# Side-chain choices in a minibinder against a phage NinX protein

The target is a NinX family phage protein from Pseudomonas aeruginosa. Its modelled binding site consists mostly of loops, with some strand residues and a prominent tryptophan.

Target sequence: MSETVEVKIWDLEGAALNWAVAFAENEEGLNVVPGWRMVALHNALYAPSSDWSQGGPLIEKHMVRTHYAADTEKRADAGCIAQTWRPYAEAYGRTLLIAACRAIVTAKLGETVNVPAELISMGGGE

Starting binder sequence: NKHLTGADLKEMAKLRAEMDVVEAKGFDVQAQEAEVGNSDPPRMARLKAEMRALVTEWVNLLQKLRAVQ

This is the structural model for those sequences.
């Protein structure tokens, strides 16, 4: 039985975030490659939080508003802000894709998610 | 209900061995990615492409292994 760890969305990045997106999207054919700390969807590397060709369609599908934070906005130190609207969710990240993926996961799953433990090692991975 | 023949067991062992080779190649690519970092963008792009190909091969082998079992 695969072990999972409850993680706050704020702490998701890399492979753990990519897995959470696939899980929130109810994707079939999801495989974890634990040694490499990677996620595959069907037979292809899945990394929407770092690959615009994968993340861009998700932004469009979920009508995500993404932008770089102005100095006057709350959490401007986070860099990027993303928002969904049905339901409302707001998230932050060092890139637009990271923020967008976190917002989508928040909208679908809430403020925490259970992620396979093998994706949460010291390095993060993809 | 499935029972495995001796031929099935040989095929499973062959597939597992092929997956081990792919896994070893993937660890080597990741080590090279860590070494390269931002110092050589064309080389990094080739390593990323190789890694994507290795993920595809690993999953294809996994699916074949599951089909035997």
């Amino acid at each position: 039985m695969s072990e999972t760890v409850e993680v706050k969305i704020w702490d998701l990045e890399g492979a753990a975030l990519n897995w959470a997106v696939a899980f929130a999207e109810n994707e079939e054919g999801l495989n974890v490659v634990p040694g490499w700390r990677m996620v595959a969807l069907h037979n292809a590397l899945y990394a929407p939080s770092s690959d615009w060709s994968q993340g861009g369609p998700l932004i469009e599908k979920h009508m995500v508003r993404t932008h770089y934070a102005a100095d006057t906005e709350k959490r401007a130190d986070a860099g990027c802000i993303a928002q969904t609207w049905r339901p409302y969710a707001e998230a932050y990240g060092r890139t637009l894709l990271i923020a967008a993926c976190r917002a989508i996961v928040t909208a679908k799953l809430g403020e925490t998610v259970n992620v396979p433990a093998e994706l949460i090692s010291m390095g993060g991975g993809e | 209900n499935k029972h495995l023949t001796g031929a099935d067991l040989k095929e499973m062992a062959k597939l597992r061995a092929e997956m081990d080779v792919v896994e070893a190649k993937g660890f080597d690519v990741q080590a090279q990615e860590a070494e390269v970092g931002n110092s050589d963008p064309p080389r990094m792009a080739r390593l990323k492409a190789e890694m994507r190909a290795l993920v595809t091969e690993w999953v294809n082998l996994l699916q074949k292994l599951r089909a035997v079992q």

The 69-residue binder presents two helices to this site. Its Val22, Phe27 and Gln30 in helix 1, and Met51, Leu54, Val55 and Trp58 in helix 2, surround target Trp36. Helix 2 also reaches target Asn31, Asn43, Leu45 and Glu126.

All structures and changes in binding described here come from computation, not measurement. Each trial modifies the parent sequence, meaning the best design so far, and is compared with it.

## Trial 1

Problem: What does p.Phe27Tyr/p.Met51Val/p.Asn60Ser, spanning both helices, do to the starting binder?

Solution: It is expected to reduce affinity greatly and is discarded. In the parent sequence, Phe27 rests on target Gly35 and Trp36, Met51 meets target Trp36 and Met38, and Asn60 hydrogen-bonds to target Asn43. The variant cannot be placed reliably. Valine and serine may fall short of their partners, and tyrosine adds a hydroxyl to accommodate, but these effects cannot be separated.

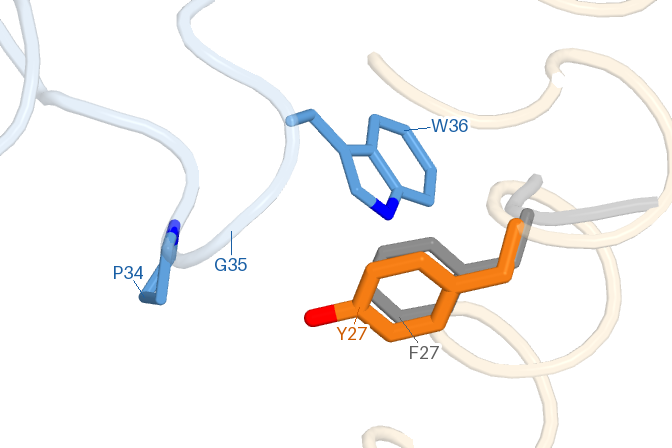
Binder p.Phe27Tyr, with the old side chain gray, the new one orange, and target Pro34, Gly35 and Trp36 blue. Throughout, dashed lines are the polar contacts of just the one model drawn; a bond that most other predictions lack is treated as absent in the text.

## Trial 2

Problem: How does p.Val22Ile/p.Phe27Leu/p.Met51Asp fare?

Solution: A large loss of affinity is expected, so the parent sequence stands. All three original residues touch target Trp36, and the variant has no dependable binding geometry. Putting charged aspartate in methionine's nonpolar surroundings is a plausible cause, although either helix 1 substitution could contribute.

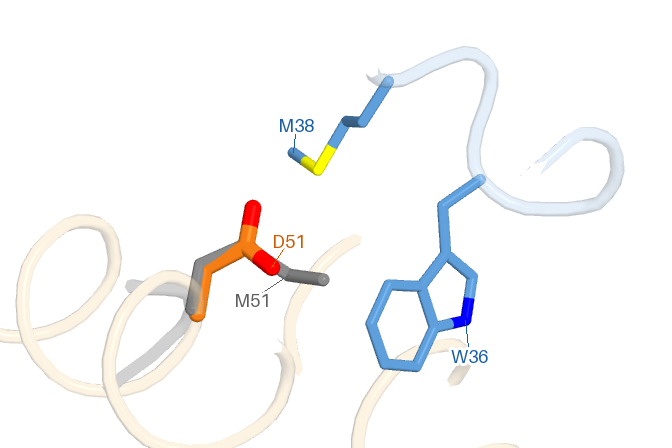
Binder p.Met51Asp, overlaid on the earlier pose beside target Trp36 and Met38.

## Trial 3

Problem: What follows from p.Gly26Ala/p.Lys48Tyr/p.Val59Ile?

Solution: The combination is expected to reduce affinity sharply and is dropped. Binder Gly26 originally grazes target Trp36, Lys48 forms a salt bridge with target Glu126, and Val59 lies against target Asn43. The new contacts are uncertain. Tyrosine cannot preserve the charge pair, and the other substitutions add bulk, so several explanations remain open.

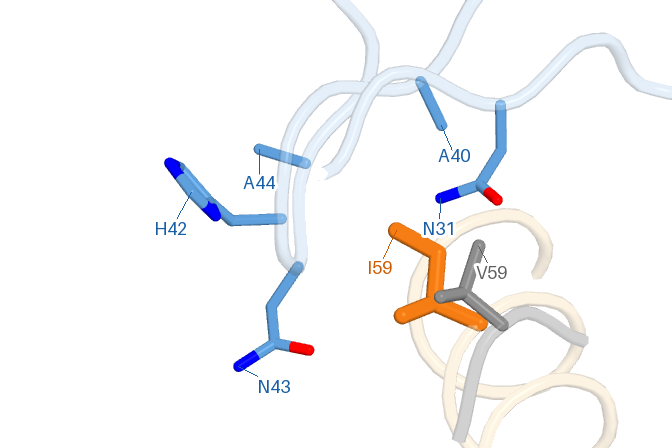
Binder p.Val59Ile near target Asn31, Ala40, His42, Asn43 and Ala44.

## Trial 4

Problem: What is the effect of p.Gly26Lys alone, in helix 1?

Solution: Predicted affinity falls steeply, and glycine stays. Binder Gly26 makes only glancing contact with target Trp36, and the lysine variant yields no trustworthy complex. This parent sequence may lack room for a long side chain there.

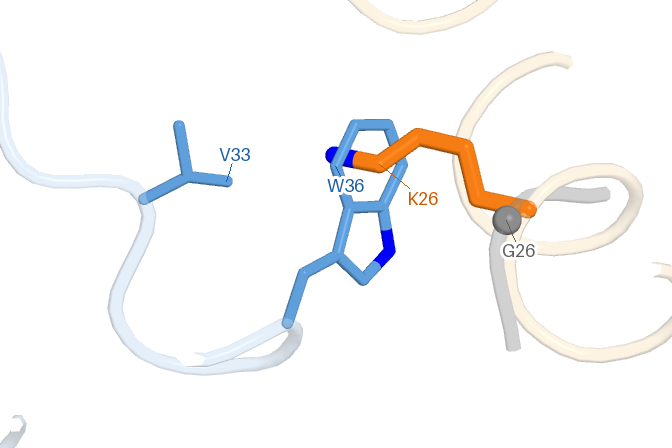
Binder p.Gly26Lys, superimposed on the earlier pose with target Val33 and Trp36.

## Trial 5

Problem: How does p.Ala7Lys/p.Glu23Tyr/p.Asn60Asp compare with the parent sequence?

Solution: It is expected to enhance affinity, and all three substitutions are carried forward. Binder Tyr23 keeps the hydrogen bond from its backbone to target Trp36 while adding contact with target Val33, Gly35 and Trp36. Binder Asp60 preserves the hydrogen bond to target Asn43, and position 7 has no persistent contact before or after. The broad aromatic ring may explain the gain, but it is not tested alone.

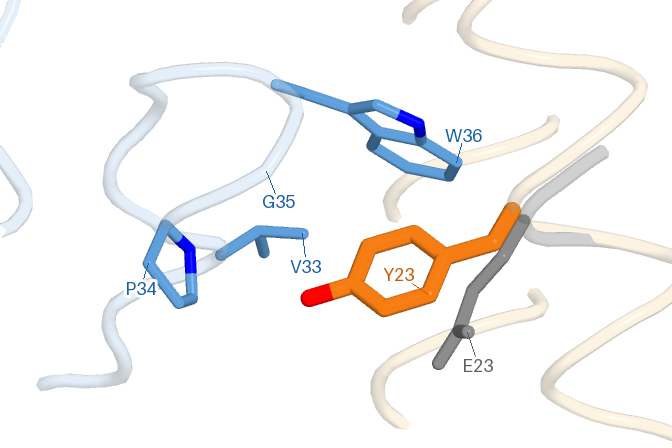
Binder p.Glu23Tyr alongside target Val33, Pro34, Gly35 and Trp36.

## Trial 6

Problem: What happens with p.Val59Trp in helix 2?

Solution: This substitution is expected to reduce affinity greatly and is rejected. Tryptophan retains valine's contact with target Asn43 and also reaches target His42. Elsewhere, binder Tyr23 and Trp58 pick up target Pro34, but Tyr23 leaves target Val33 and Gly35, and binder Thr56 no longer nestles against target Asn43. The large ring appears to shift the interface, so new contacts need not mean a better fit.

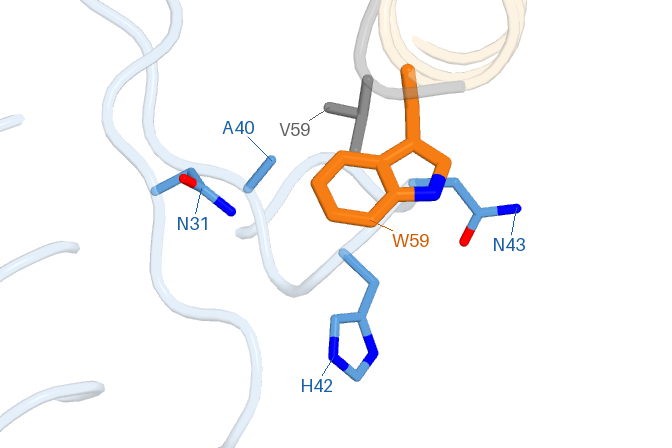
Binder p.Val59Trp with target Asn31, Ala40, His42 and Asn43.

## Trial 7

Problem: What does restoring a starting residue through p.Asp60Asn do?

Solution: Expected affinity is essentially unchanged, and Asp60 remains. Both side chains hydrogen-bond to target Asn43, and either offers an oxygen to its amide. The charge therefore seems unimportant, suggesting that the gain in trial 5 arises elsewhere.

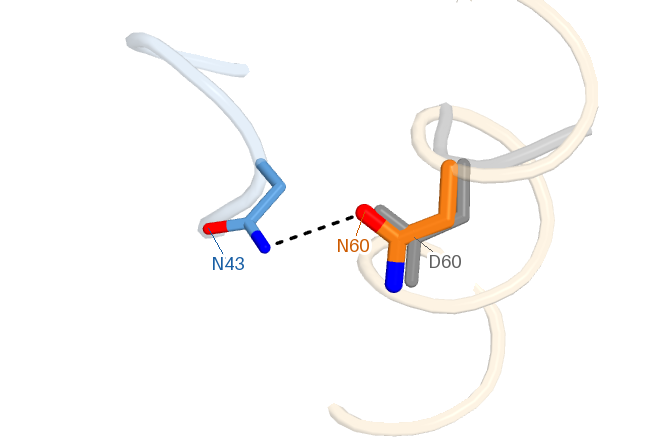
Binder p.Asp60Asn beside target Asn43.

## Trial 8

Problem: How does the binder respond to p.Phe27Tyr/p.Val59Leu/p.Arg66Ala?

Solution: Much weaker binding is predicted, and nothing is retained. The parent sequence sets Phe27 against target Gly35 and Trp36, and Val59 against target Asn43, while its Arg66 hydrogen-bonds to target Asn31. Alanine's side chain cannot supply that bond, but without a reliable model of the variant complex, the cause is unresolved.

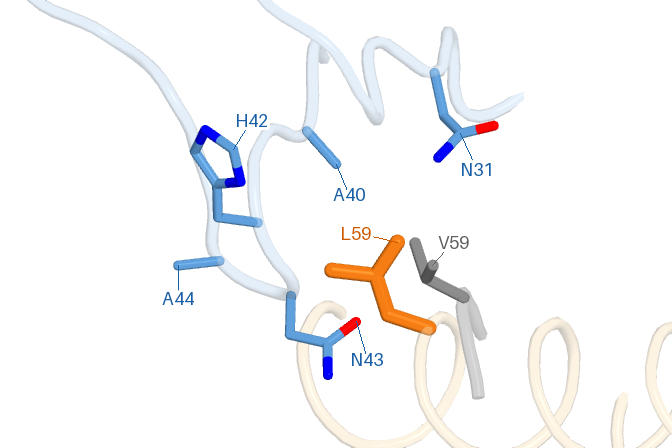
Binder p.Val59Leu near target Asn31, Ala40, His42, Asn43 and Ala44.

## Trial 9

Problem: What results from p.Gln30Asn/p.Val55Ile/p.Val59Leu?

Solution: Together they are expected to reduce affinity severely, leaving the parent sequence in place. Binder Gln30 hydrogen-bonds to the backbone of target Trp36, Val55 touches target Trp36 and Leu45, and Val59 meets target Asn43. No convincing arrangement emerges for the variant. The shorter amide may lose reach while the larger aliphatic groups crowd the site, even though each substitution conserves chemical character.

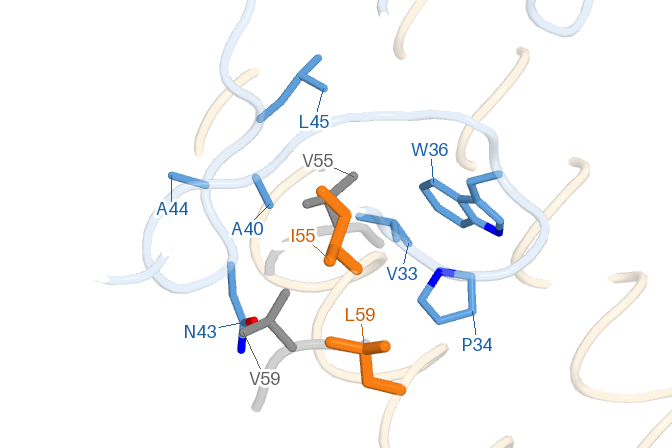
Binder p.Val55Ile/p.Val59Leu among target residues including Trp36, Asn43 and Leu45.

## Trial 10

Problem: What does p.Asn1Ser do in the binder's amino-terminal loop?

Solution: It is expected to leave affinity about the same and is not adopted. Neither residue makes lasting contact with the target, which fits the lack of effect.

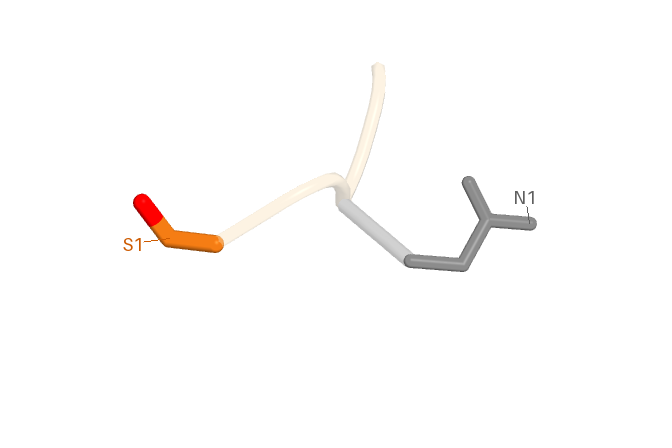
Binder p.Asn1Ser, with the old binder overlaid on the new pose and no target residue near enough to draw.

## Trial 11

Problem: How does p.Leu62Met in helix 2 compare?

Solution: Little change in affinity is expected, so leucine stays. Both side chains merely brush target Asn31. Binder Tyr23 loses contact with target Val33, and binder Arg66 loses its hydrogen bond to target Asn31, suggesting that neither interaction is essential.

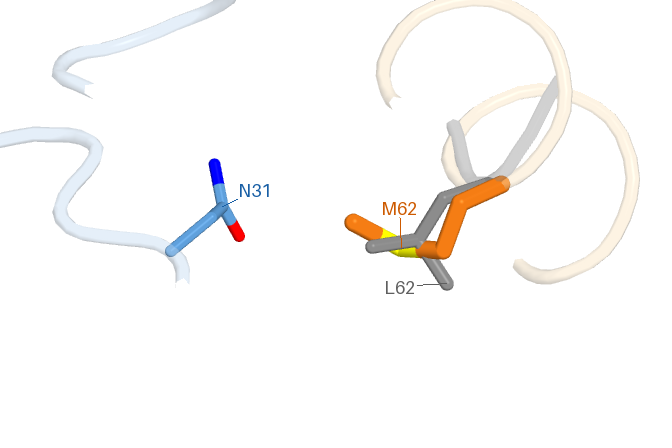
Binder p.Leu62Met next to target Asn31.

## Trial 12

Problem: What is the outcome of p.Gly26Leu in helix 1?

Solution: Leucine is expected to reduce affinity greatly and is set aside. Glycine skims target Trp36, whereas the variant cannot be positioned with confidence. Leucine ordinarily suits an aromatic neighbour, so this result and trial 4 suggest limited space in these parent sequences.

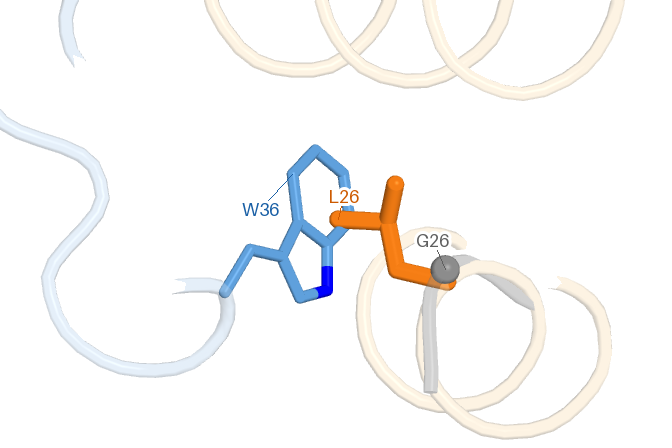
Binder p.Gly26Leu, placed on the earlier pose beside target Trp36.

## Trial 13

Problem: What follows from p.Trp58Tyr in helix 2?

Solution: Enhanced affinity is expected, and Tyr58 enters the parent sequence. Both rings lie against target Val33 and Trp36, so the contacts alone do not explain the gain. Tyrosine may fit more comfortably by keeping an aromatic face with less bulk.

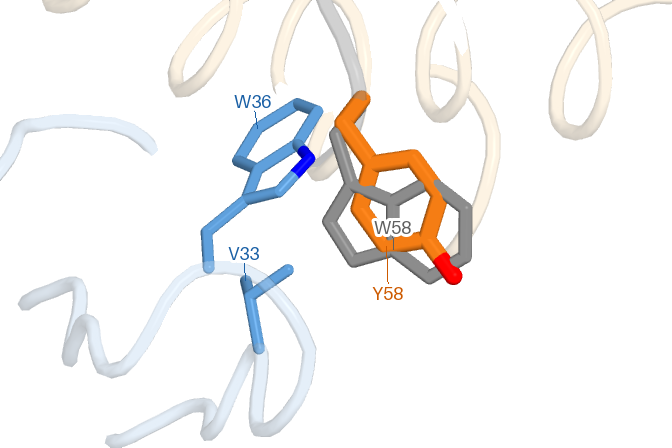
Binder p.Trp58Tyr with target Val33 and Trp36.

## Trial 14

Problem: What does p.Gly26Lys do in the current parent sequence?

Solution: Predicted affinity holds roughly level, and the substitution is not kept. Lysine lies against target Trp36, which glycine only grazes. Binder Val59 gains target Val33 and binder Leu62 gains target Pro34, but binder Tyr23 loses target Val33 and Gly35, along with its backbone hydrogen bond to target Trp36. These changes may cancel. The contrast with trial 4 could reflect room freed by binder Tyr58, although the parent sequences also differ at positions 7, 23 and 60.

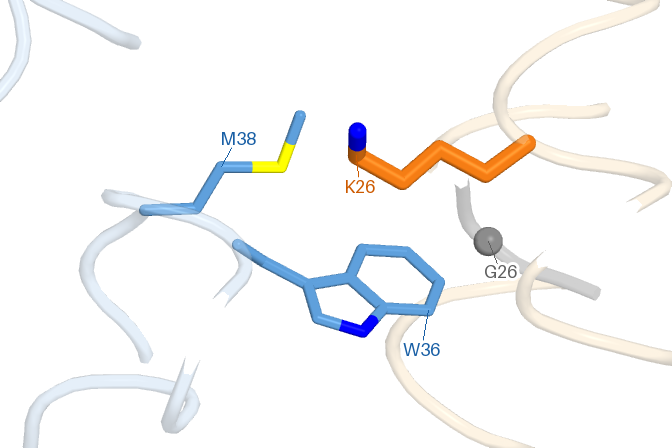
Binder p.Gly26Lys near target Trp36 and Met38.

## Trial 15

Problem: How does p.Tyr23Asp/p.Phe27Asp/p.Thr56Ser fare?

Solution: It is expected to reduce affinity and is discarded. Both aspartates hydrogen-bond to target Trp36, but the aromatic cover over target Gly35 and Trp36 disappears, as does binder Tyr23's bond to the target Gly35 backbone. Binder Ser56 still touches and hydrogen-bonds to target Asn43, whose backbone is threonine's partner. The polar contacts probably fail to repay the lost nonpolar surface, though no substitution is isolated.

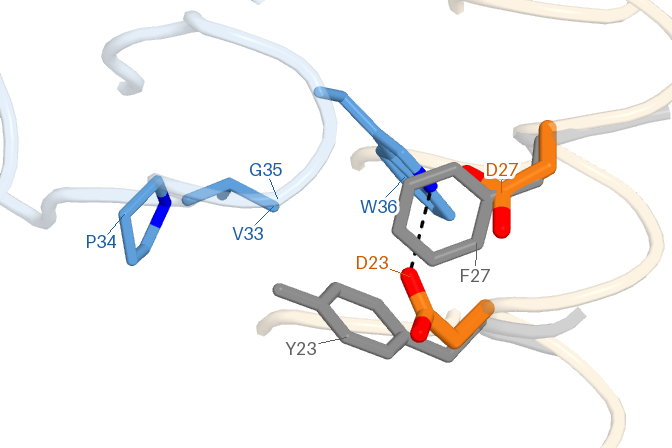
Binder p.Tyr23Asp/p.Phe27Asp alongside target Val33, Pro34, Gly35 and Trp36.

## Trial 16

Problem: What results from p.Leu9Lys/p.Tyr23Glu/p.Gly26Lys, all in helix 1?

Solution: The set is expected to enhance affinity and becomes the parent sequence. Binder Glu23 gives up tyrosine's hydrogen bonds and wider contacts but still touches target Trp36, now joined by binder Lys26. Binder Leu62 gains target Pro34, while Phe27 leaves target Gly35 and Trp36 and Gln30 loses its bond to the target backbone. Position 9 has no stable target contact either way.

The methylene groups of glutamate and lysine can cover a ring, and their opposite charges, about a helical turn apart, might stabilize helix 1. This is an inference, and the gain belongs to the combination.

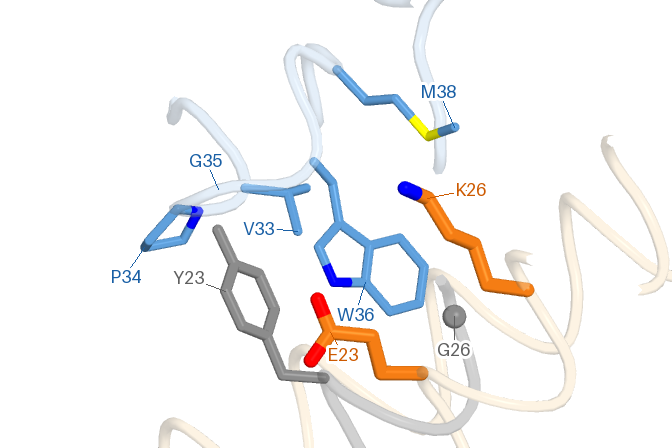
Binder p.Tyr23Glu/p.Gly26Lys with target Val33, Pro34, Gly35, Trp36 and Met38.

## Trial 17

Problem: What is the effect of p.Glu23Leu/p.Glu33Leu/p.Asp60Asn?

Solution: Reduced affinity is expected, so the parent sequence is retained. Binder position 23 still touches target Trp36, position 60 still hydrogen-bonds to target Asn43, and binder position 33 remains without a steady partner. These contacts do not explain the loss. Removing three negative charges might alter helix stability or longer-range attraction.

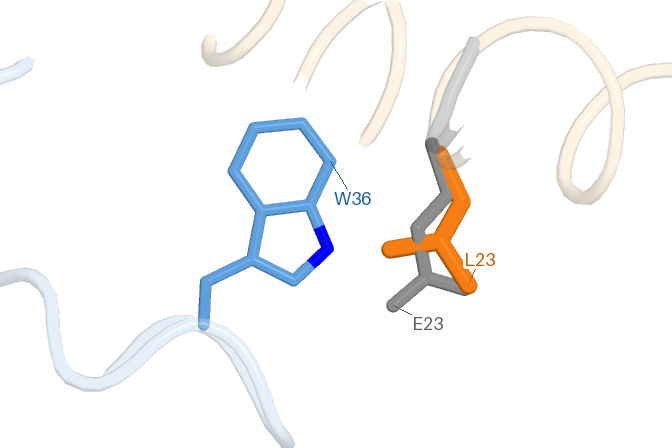
Binder p.Glu23Leu beside target Trp36.

## What this target wants from a binder

The best design comes from trial 16 and differs from the start by p.Ala7Lys/p.Leu9Lys/p.Gly26Lys/p.Trp58Tyr/p.Asn60Asp. Its interface is modelled with confidence, and its expected affinity is far greater than the starting binder's.

Final binder sequence: NKHLTGKDKKEMAKLRAEMDVVEAKKFDVQAQEAEVGNSDPPRMARLKAEMRALVTEYVDLLQKLRAVQ

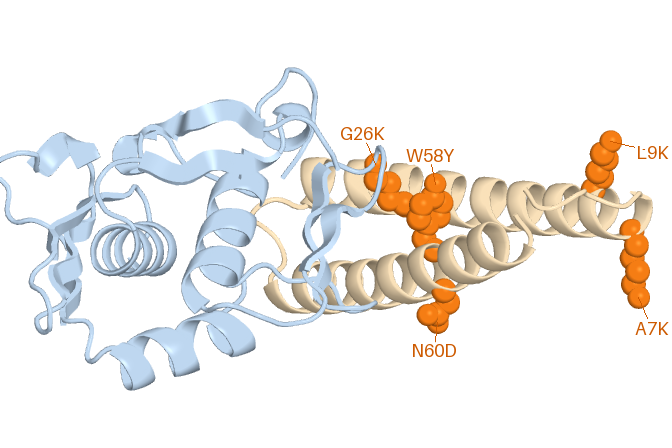
The final complex, with the target pale blue, the binder pale orange and side chains that differ from the start as orange spheres.

The predictions favor a largely nonpolar enclosure for target Trp36, built from binder Val22, Leu54, Val55 and Tyr58 together with Glu23 and Lys26. Tyrosine is preferred to tryptophan at position 58, the only gain traced to a single substitution. Binder Met51, Arg52 and Leu62 extend this surface to target Met38, Leu45 and Pro34, respectively.

Around target Asn43, the favored binder has compact Val59, hydrogen-bonding Thr56, and aspartate at position 60, where asparagine does about as well when tested alone. It also keeps positively charged Lys48 opposite target Glu126.

The predictions disfavor extra bulk at binder position 59, most clearly tryptophan. They also disfavor combinations that shorten Met51, replace Phe27 or Lys48, or exchange Glu23 and Glu33 for leucine, although individual blame is uncertain. Binder position 26 depends on context: every replacement of glycine fares poorly in designs carrying Trp58, while lysine is accommodated in those carrying Tyr58.